The target was a bacterial addiction module toxin of the HicA family.

Target sequence: MKARALLARIRTKRQNVRFSDFVALIEALGFTFDRQRGSHRAYRHPCGAVLNIQESGGEAKSYQVVQLLQAVDAYGLTLK

Starting nanobody binder, numbered sequentially along the chain: EVQLQASGGGFVQPGGSLRLSCAASGYTLSIFNVGWFRQAPGKEREFVSAIRGGDSTETYYADSVKGRFTISRDNSKNTVYLQMNSLRAEDTATYYCAPAPKRRGRFSAAGYNYWGQGTQVTVSS

The predicted pose of the binder on its target:
């Protein structure tokens, strides 16, 4: 699913998000990979936002999707 | 527009300890780098400590508090703590926590855009 379509979708449905699509979305929003510790990946945005994400059964967890939306809203993030 | 609320201040004797809390309303605090600042009357806000967001253990301290203060994060409680030990009269101030910028200015109050209410710490014999 393309980043713009996924961003619109997750505002109403946060479940069943493929992890690869979620990573592509956070990168399209301007996050860059910072580091990995075990299964956890840390992503950082130039504005100061931080996401710590973890793949679970090929999907992003709903709380991680909520955290992305909170970062988008708090910092006014837009797709590149 | 994100307000982080500092709490846990009080009156304490020199050599005493206090633990401050920093909480967010309506936001998951782990998405923020969090900085602590303090301001004594008639002085500018000065950097105290900071912790990176996420599950990071990276922490930063002003030289004046290093070895005495410890910043930590409990994501299950959506809270950042500042443990203050060996308190001195010069630690008397209003303490604030705020979302820290990623770039630079983490150690400067000018880099922070949103300040919630502070909590008063008074160290007096």
């Amino acid at each position: 699913m393309k980043a713009r379509a996924l961003l619109a979708r997750i505002r109403t449905k946060r479940q069943n998000v493929r992890f690869s699509d979620f990573v592509a979305l956070i990168e399209a929003l301007g996050f860059t990979f910072d580091r990995q510790r075990g299964s956890h990946r840390a992503y950082r945005h130039p504005c100061g936002a931080v996401l710590n994400i973890q793949e679970s059964g090929g999907e992003a967890k709903s709380y991680q999707v909520v955290q992305l939306l909170q970062a988008v809203d708090a910092y006014g993030l837009t797709l590149k | 527009e994100v307000q982080l609320q500092a709490s846990g201040g009080g009156f304490v004797q020199p050599g005493g300890s206090l633990r401050l809390s920093c909480a967010a309303s309506g936001y998951t605090l782990s998405i923020f780098n969090v900085g602590w600042f303090r301001q004594a009357p008639g002085k500018e806000r000065e950097f105290v400590s900071a912790i990176r967001g996420g599950d990071s253990t990276e922490t930063y301290y002003a030289d004046s508090v290093k070895g005495r203060f410890t910043i930590s994060r409990d994501n299950s409680k959506n809270t950042v703590y500042l443990q203050m030990n060996s308190l001195r009269a010069e630690d008397t101030a209003t303490y604030y926590c705020a979302p820290a910028p990623k770039r630079r200015g983490r150690f400067s109050a000018a880099g922070y855009n949103y300040w919630g209410q502070g909590t008063q710490v008074t160290v007096s014999s």

All structures and effects reported here were computed, not measured, and rest on how a predictive model rated each interface.

## Mutant 1

As a variant of the starting design, the mutant carrying p.Thr28Asn, p.Phe32Ile and p.Ala100Gln was predicted to be a far weaker binder. In the original CDR1, Thr28 had rested against target Gln67 and hydrogen-bonded to Gln70, while Phe32 lay against target Ala74 and Tyr75. Ala100, in CDR3, had only grazed target Gly48. The mutant could not be placed reliably, so the responsible swap remained unknown.

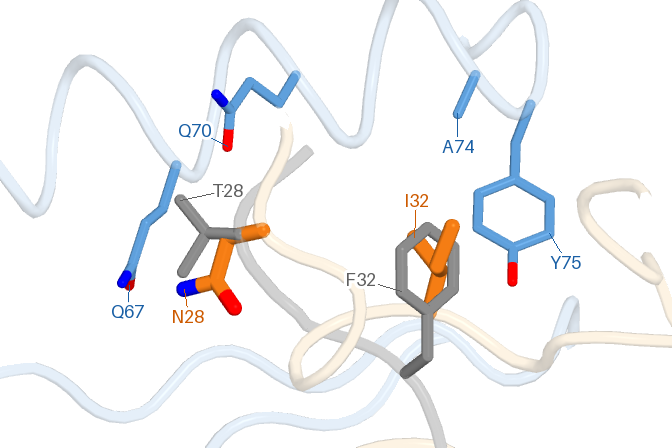
Swaps p.Thr28Asn and p.Phe32Ile, with old side chains in gray, new ones in orange, and target Gln67, Gln70, Ala74 and Tyr75 in blue. Throughout, dashed lines are the polar contacts of just the one model drawn; the text counts only contacts that most of the models share.

## Mutant 2

Taken together, p.Ile31Val, p.Phe32Val and p.Pro101Lys were a predicted gain for binding. Binder Val31 kept the backbone pairing with target Val50 and the contacts with Gln67 and Ala71, but let go of Gln70. Val32 held Tyr75 and released Ala74. Binder Lys101 lay against Tyr75, whereas proline had merely brushed target Cys47 and Gly48.

The pose shifted, and the backbones of binder Asn33 and Ala100 gained hydrogen bonds to Tyr75, although Val2 and Tyr27 left Ala74 and Thr28 lost a bond to Gln70. Smaller side chains may have let the loops settle around the target's tyrosine. All three swaps passed into the new incumbent, the best design so far.

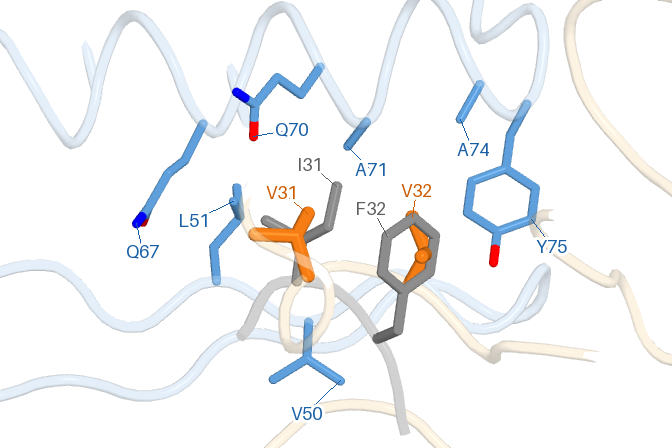
Swaps p.Ile31Val and p.Phe32Val with target Val50, Gln67, Gln70, Ala71, Ala74 and Tyr75.

## Mutant 3

Next, p.Gly26Ser was examined, and predicted binding was enhanced by it. This CDR1 residue made the same backbone hydrogen bond to target Gln70 before and after. The gains lay elsewhere: binder Tyr27 bonded to the backbone of Gln70, and Tyr114 met target Ala74 and bonded to its backbone. Serine is less flexible than glycine and plausibly steadied the loop. The swap was kept.

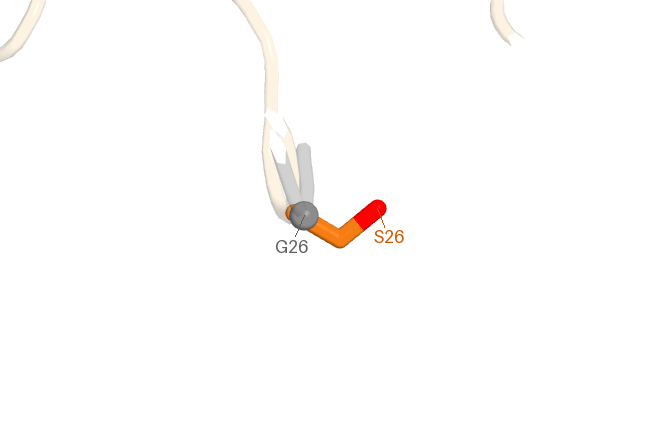
Swap p.Gly26Ser, with no target residue near enough to be drawn.

## Mutant 4

Relative to the incumbent, the mutant with p.Tyr27Asn, p.Thr28Gln and p.Asn33Ser was modelled as a weaker binder. Binder Asn27 scarcely reached target Gln70, which the tyrosine had both covered and bonded to. Gln28 touched Gln70 but lost threonine's backbone bond to it and its contact with Gln67. Ser33 still held target Tyr75, while its other hydrogen bond moved from the backbone of Cys47 to that of Gly48.

New contacts, including a salt bridge from binder Glu58 to target Arg44, apparently did not offset the looser hold on the target's helix. The incumbent stayed.

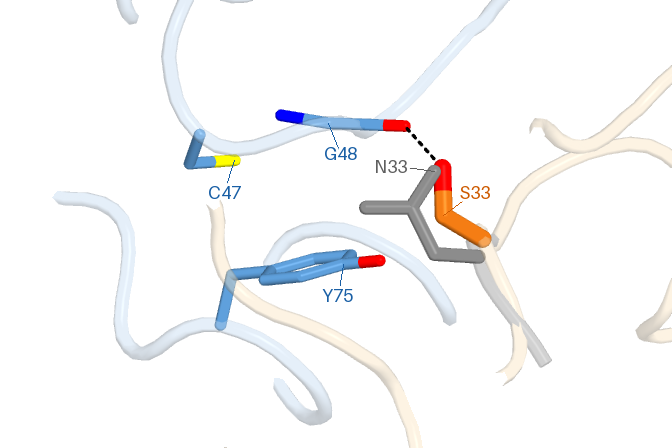
Swap p.Asn33Ser with target Cys47, Gly48 and Tyr75.

## Mutant 5

The combination of p.Asn33Leu, p.Gly53Leu and p.Lys102Arg amounted to a large predicted loss for binding. Binder Asn33 had engaged target Cys47, Gly48 and Tyr75. Gly53, in CDR2, had skimmed target Arg44, Gly48 and Val50, and Lys102, in CDR3, had skimmed Cys47. Leucine in place of glycine might have crowded the target's strand, but no trustworthy structure emerged to test that idea. The swaps were dropped.

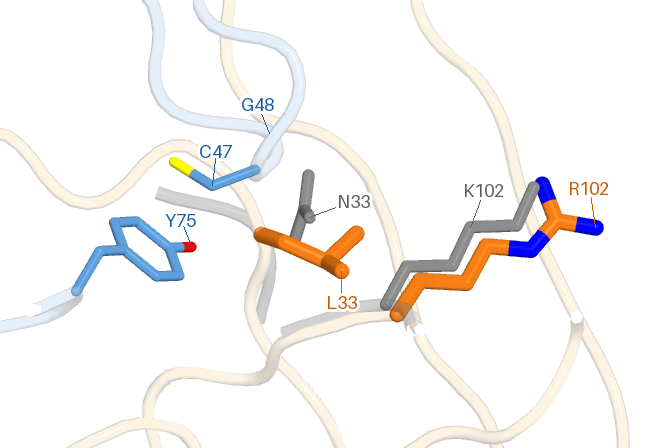
Swaps p.Asn33Leu and p.Lys102Arg laid onto the earlier pose, with target Cys47, Gly48 and Tyr75.

## Mutant 6

Here p.Val31Ile, p.Val32Leu and p.Lys101Pro were examined together. Predicted binding was greatly diminished. Binder Ile31 still paired with target Val50 but lost Ala71. Leu32 reached Ala74 as well as Tyr75, and Pro101 stayed against Tyr75.

Although binder Pro99 and Lys102 gained contacts, Ala100 lost its backbone bond to Tyr75 and Tyr114 came away from Ala74. The swaps largely undid those of mutant 2, again suggesting that the two valines and the lysine suited this surface as a set. The incumbent kept them.

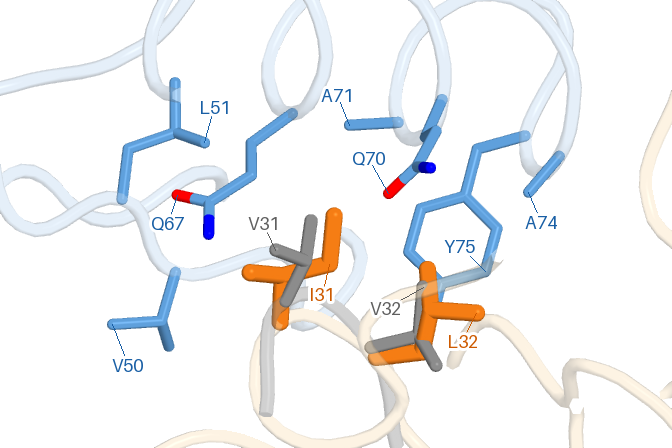
Swaps p.Val31Ile and p.Val32Leu with target Val50, Gln67, Gln70, Ala71, Ala74 and Tyr75.

## Mutant 7

With p.Tyr27Phe and p.Arg103Val, the incumbent became a stronger binder in the prediction. Without the hydroxyl, binder residue 27 gave up its bond to the backbone of target Gln70, but the ring now lay across both Gln70 and Ala74, whose methyl group suits a nonpolar partner. Binder Thr28 regained a hydrogen bond to Gln70 and Pro99 met Ala74, while Asp55 lost a salt bridge to target Arg35.

CDR3 residue 103 had no lasting target contact in either form. That made the ring the likelier cause, though an indirect contribution from valine remained possible. Both swaps were carried forward.

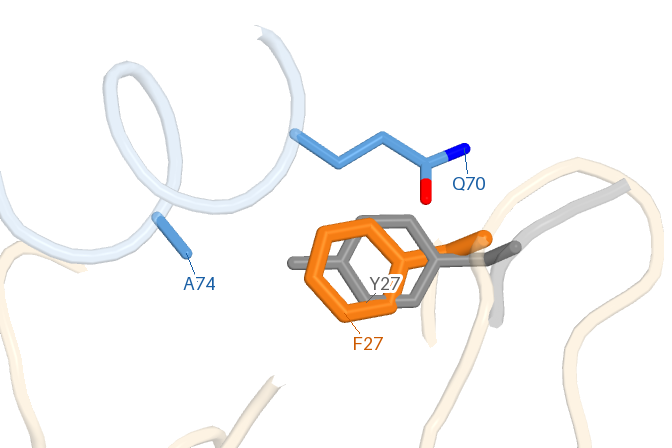
Swap p.Tyr27Phe with target Gln70 and Ala74.

## Mutant 8

Jointly, p.Val31Leu, p.Arg52Glu and p.Gly111Phe were a computed loss for binding. Binder Leu31 kept the pairing with target Val50 but traded Ala71 for Gln70, and nearby Thr28 lost its Gln67 contact and a bond to Gln70. The longer side chain may have displaced that stretch of CDR1.

In CDR2, Glu52 removed a positive charge from beside target Arg44 yet formed no stable contact. In CDR3, Phe111 only brushed target Tyr75, much as glycine had brushed Ala74. None was retained.

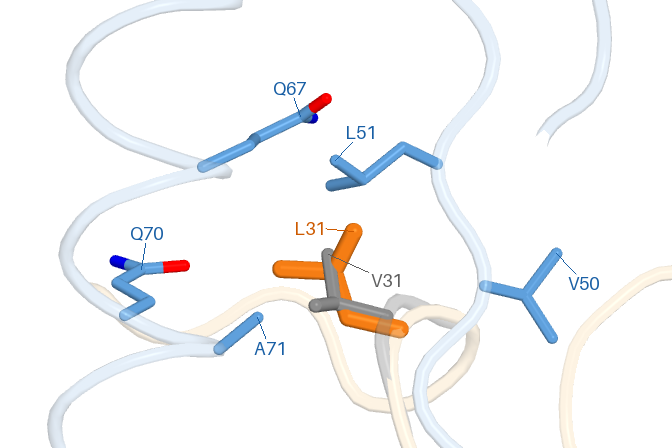
Swap p.Val31Leu with target Val50, Leu51, Gln67, Gln70 and Ala71.

## Mutant 9

When p.Phe27Leu, p.Val31Met and p.Asp55Phe were examined, predicted binding fell steeply. Binder Leu27 preserved the contacts with target Gln70 and Ala74. Met31 behaved like the earlier leucine, exchanging Ala71 for Gln70, and Thr28 suffered the same losses.

In CDR2, Phe55 spread over target Arg35, Arg37, Ala42 and Asn52, but forfeited aspartate's salt bridge to Arg37. Broader contact may have been a poor substitute for opposite charge, although the swaps could not be judged separately. The incumbent stood.

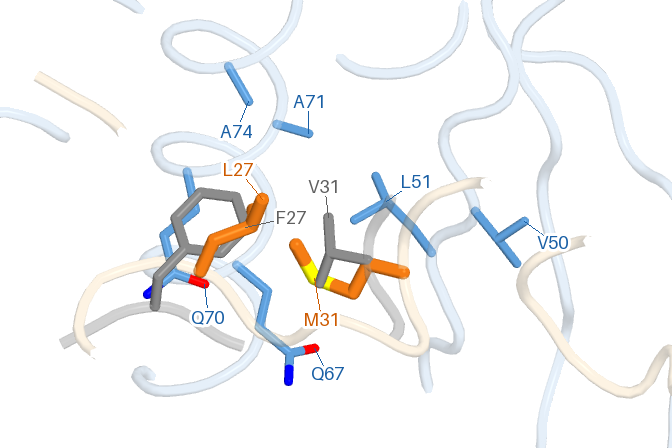
Swaps p.Val31Met and p.Phe27Leu with target Val50, Gln67, Gln70, Ala71 and Ala74.

## Mutant 10

As a single variant of the incumbent, p.Val31Asp was predicted to be a much weaker binder. Valine had sat against target Gln67 and Ala71 while its backbone paired with Val50. With aspartate, the binder adopted a different pose, and that backbone paired with target Thr78 instead. A carboxylate is costly to withdraw from water, which probably made valine's niche unsuitable for it. This result isolated position 31 as an anchor, and valine stayed.

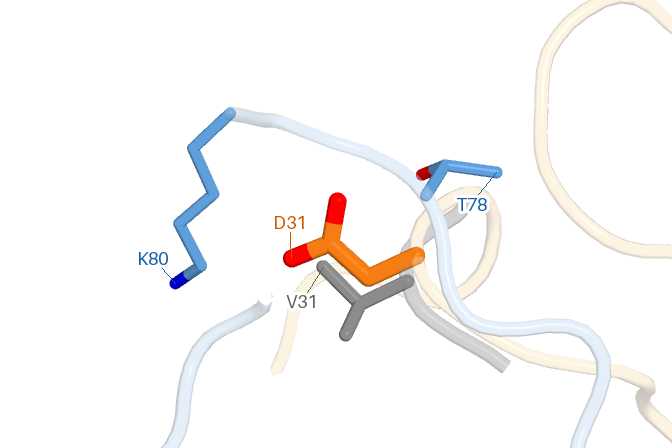
Swap p.Val31Asp, with the old binder laid onto the new pose, beside target Thr78 and Lys80.

## Mutant 11

The set p.Phe27Tyr, p.Val32Ile and p.Ala100Leu was a heavy predicted loss for binding, and it yielded no dependable pose. In the incumbent, Phe27 covered target Gln70 and Ala74, while Val32 and the backbone of Ala100 converged on Tyr75. Enlarging both of the latter could have crowded the tyrosine, but the restored hydroxyl at position 27 might also have mattered. The mutant was set aside.

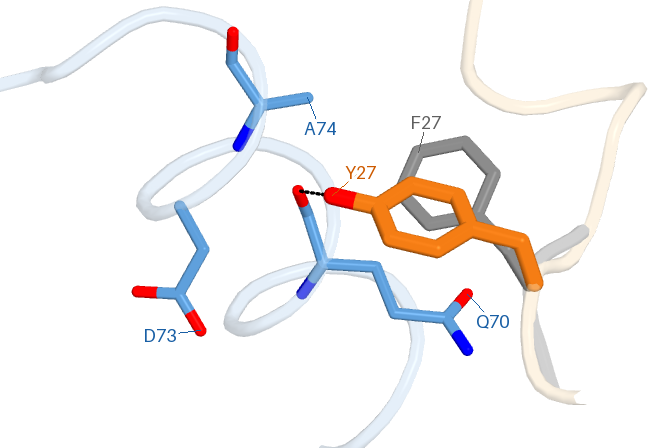
Swap p.Phe27Tyr with target Gln70, Asp73 and Ala74.

## Mutant 12

The pair p.Ser26Gly and p.Val32Phe was examined next, and modelled binding was diminished. Binder Gly26 kept the backbone bond to target Gln70. Phe32 touched Gln70, Ala71, Ala74 and Tyr75, where valine had touched only Tyr75. However, binder Phe27 lost Ala74 and Thr28 lost its bonds to Gln70.

The large ring may have gained its contacts at its neighbours' expense. Since the mutant also reversed the favorable swap at position 26, phenylalanine could not be blamed alone. The incumbent was unchanged.

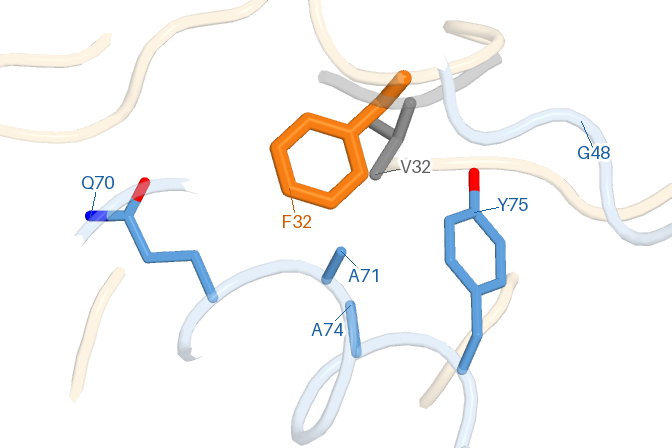
Swap p.Val32Phe with target Gly48, Gln70, Ala71, Ala74 and Tyr75.

## Mutant 13

Compared with the incumbent, the mutant bearing p.Val31Asp, p.Val32Phe and p.Lys101Pro was expected to bind far more weakly. It replaced the binder's valine anchor, the valine against target Tyr75, and the lysine lying along Cys47 and Tyr75. No credible arrangement was found. Aspartate alone had already caused a large predicted loss, so little could be learned about the other swaps, and all were discarded.

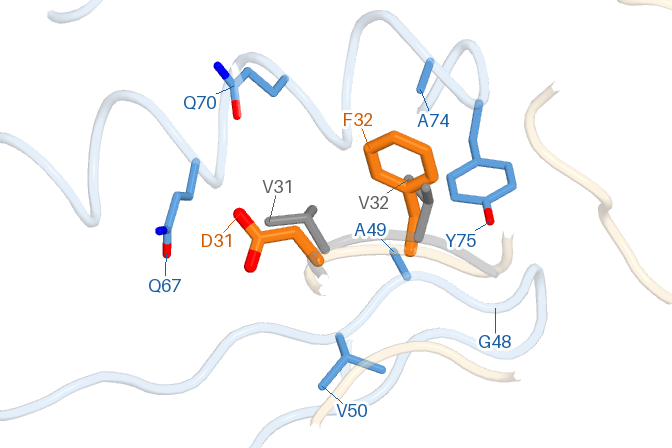
Swaps p.Val31Asp and p.Val32Phe laid onto the earlier pose, with target Val50, Gln67, Gln70, Ala74 and Tyr75.

## Mutant 14

Together, p.Phe27Tyr and p.Ala100Trp were a severe computed loss for binding, and the binder's placement became uncertain. Tyrosine at position 27 had been compatible with a defined pose in earlier incumbents, so suspicion fell mainly on tryptophan. Its bulk might have kept the backbone of binder residue 100 from reaching target Tyr75. Neither swap was adopted.

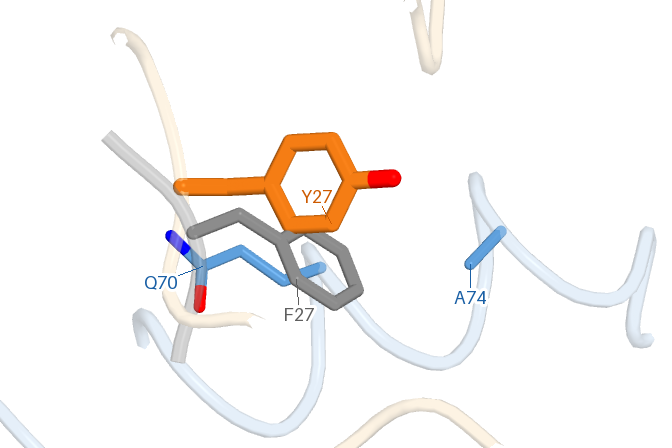
Swap p.Phe27Tyr with target Gln70 and Ala74.

## Mutant 15

Here p.Asn33Tyr was examined alone. Predicted binding was essentially unaffected. Like asparagine, binder Tyr33 rested against target Gly48 and bonded to Tyr75 through its backbone, although Pro99 lost contact with target Ala74. A backbone bond does not require a particular side chain, which probably explained the tolerance. The incumbent kept Asn33.

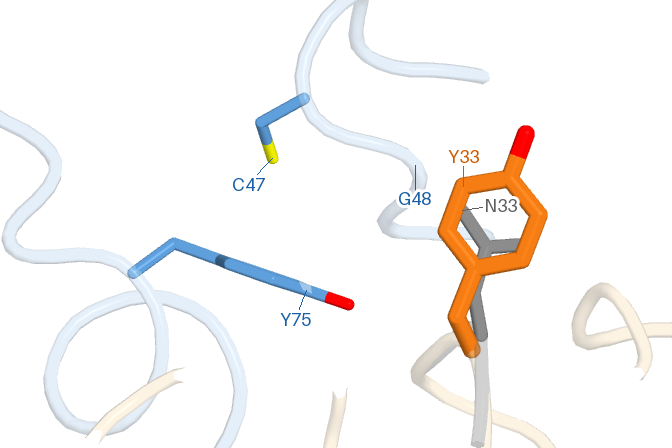
Swap p.Asn33Tyr with target Cys47, Gly48 and Tyr75.

## Mutant 16

As a variant of the incumbent, p.Ala100Pro was predicted to be about equally effective. Its backbone bond to target Tyr75 survived, presumably through the carbonyl, since proline has no amide hydrogen. Binder Val2, Asn33 and Glu58 gained contacts with target Ala74, Cys47 and Arg44, respectively, while Pro99 left Ala74 and Ala110 left Tyr75. These changes apparently balanced, and alanine remained.

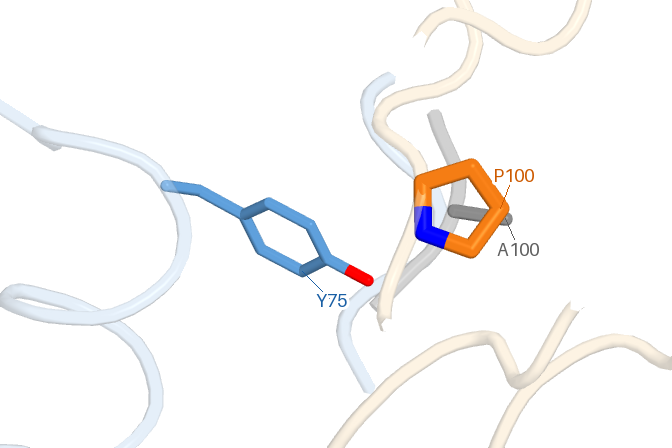
Swap p.Ala100Pro with target Tyr75.

## Mutant 17

In combination, p.Phe27His, p.Val32Trp and p.Asn33Gly were a major predicted loss for binding. They put a more polar ring where phenylalanine had covered target Gln70 and Ala74, a very large one where valine had met Tyr75, and a flexible glycine where asparagine had rested on Gly48. Any of these could have unsettled CDR1, but the complex was too uncertain to tell. The incumbent prevailed.

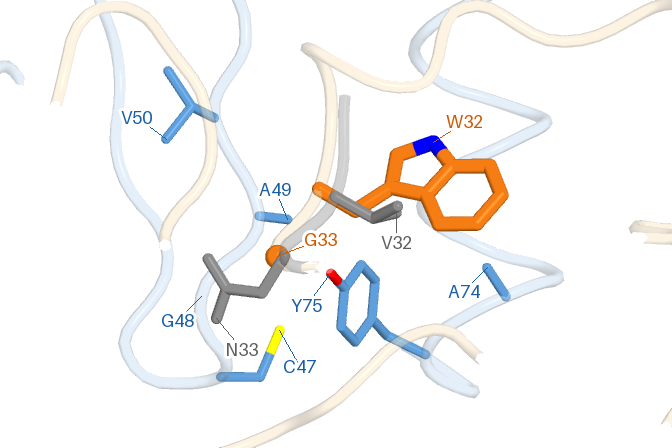
Swaps p.Val32Trp and p.Asn33Gly with target Cys47, Gly48, Val50, Ala74 and Tyr75.

## What the predictions favored

The best design overall was mutant 7, carrying p.Gly26Ser, p.Tyr27Phe, p.Ile31Val, p.Phe32Val, p.Pro101Lys and p.Arg103Val. It was predicted to bind far better than the starting design, with moderate confidence in its interface.

Final sequence: EVQLQASGGGFVQPGGSLRLSCAASSFTLSVVNVGWFRQAPGKEREFVSAIRGGDSTETYYADSVKGRFTISRDNSKNTVYLQMNSLRAEDTATYYCAPAKKVRGRFSAAGYNYWGQGTQVTVSS

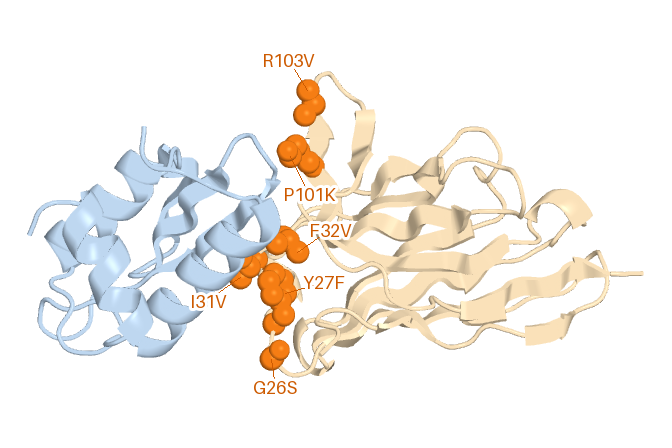
The final complex, with the target in pale blue, the binder in pale orange and side chains differing from the start as orange spheres.

The predictions favored a CDR1 fitted against the target's helix from Gln67 to Tyr75 and its strand at Val50. The binder's anchor was a compact, nonpolar Val31, backbone-paired with Val50 and touching Ala71. Ser26, a nonpolar ring at 27 and Thr28 held Gln70, with the ring also covering Ala74. Target Tyr75 was best surrounded by a small Val32, Lys101 and backbone bonds from binder residues 33 and 100. Position 33 accepted asparagine or tyrosine, and position 100 alanine or proline. Binder Asp55 complemented the positive charge of target Arg37.

The clearest thing to avoid was aspartate at binder position 31. Leucine or methionine there, anything larger than valine at 32, and glutamine, leucine or tryptophan at 100 also accompanied predicted losses, though always alongside other swaps. Overall, the predictions favored side chains compact enough to let the backbone bonds form over larger ones that merely touched more of the target.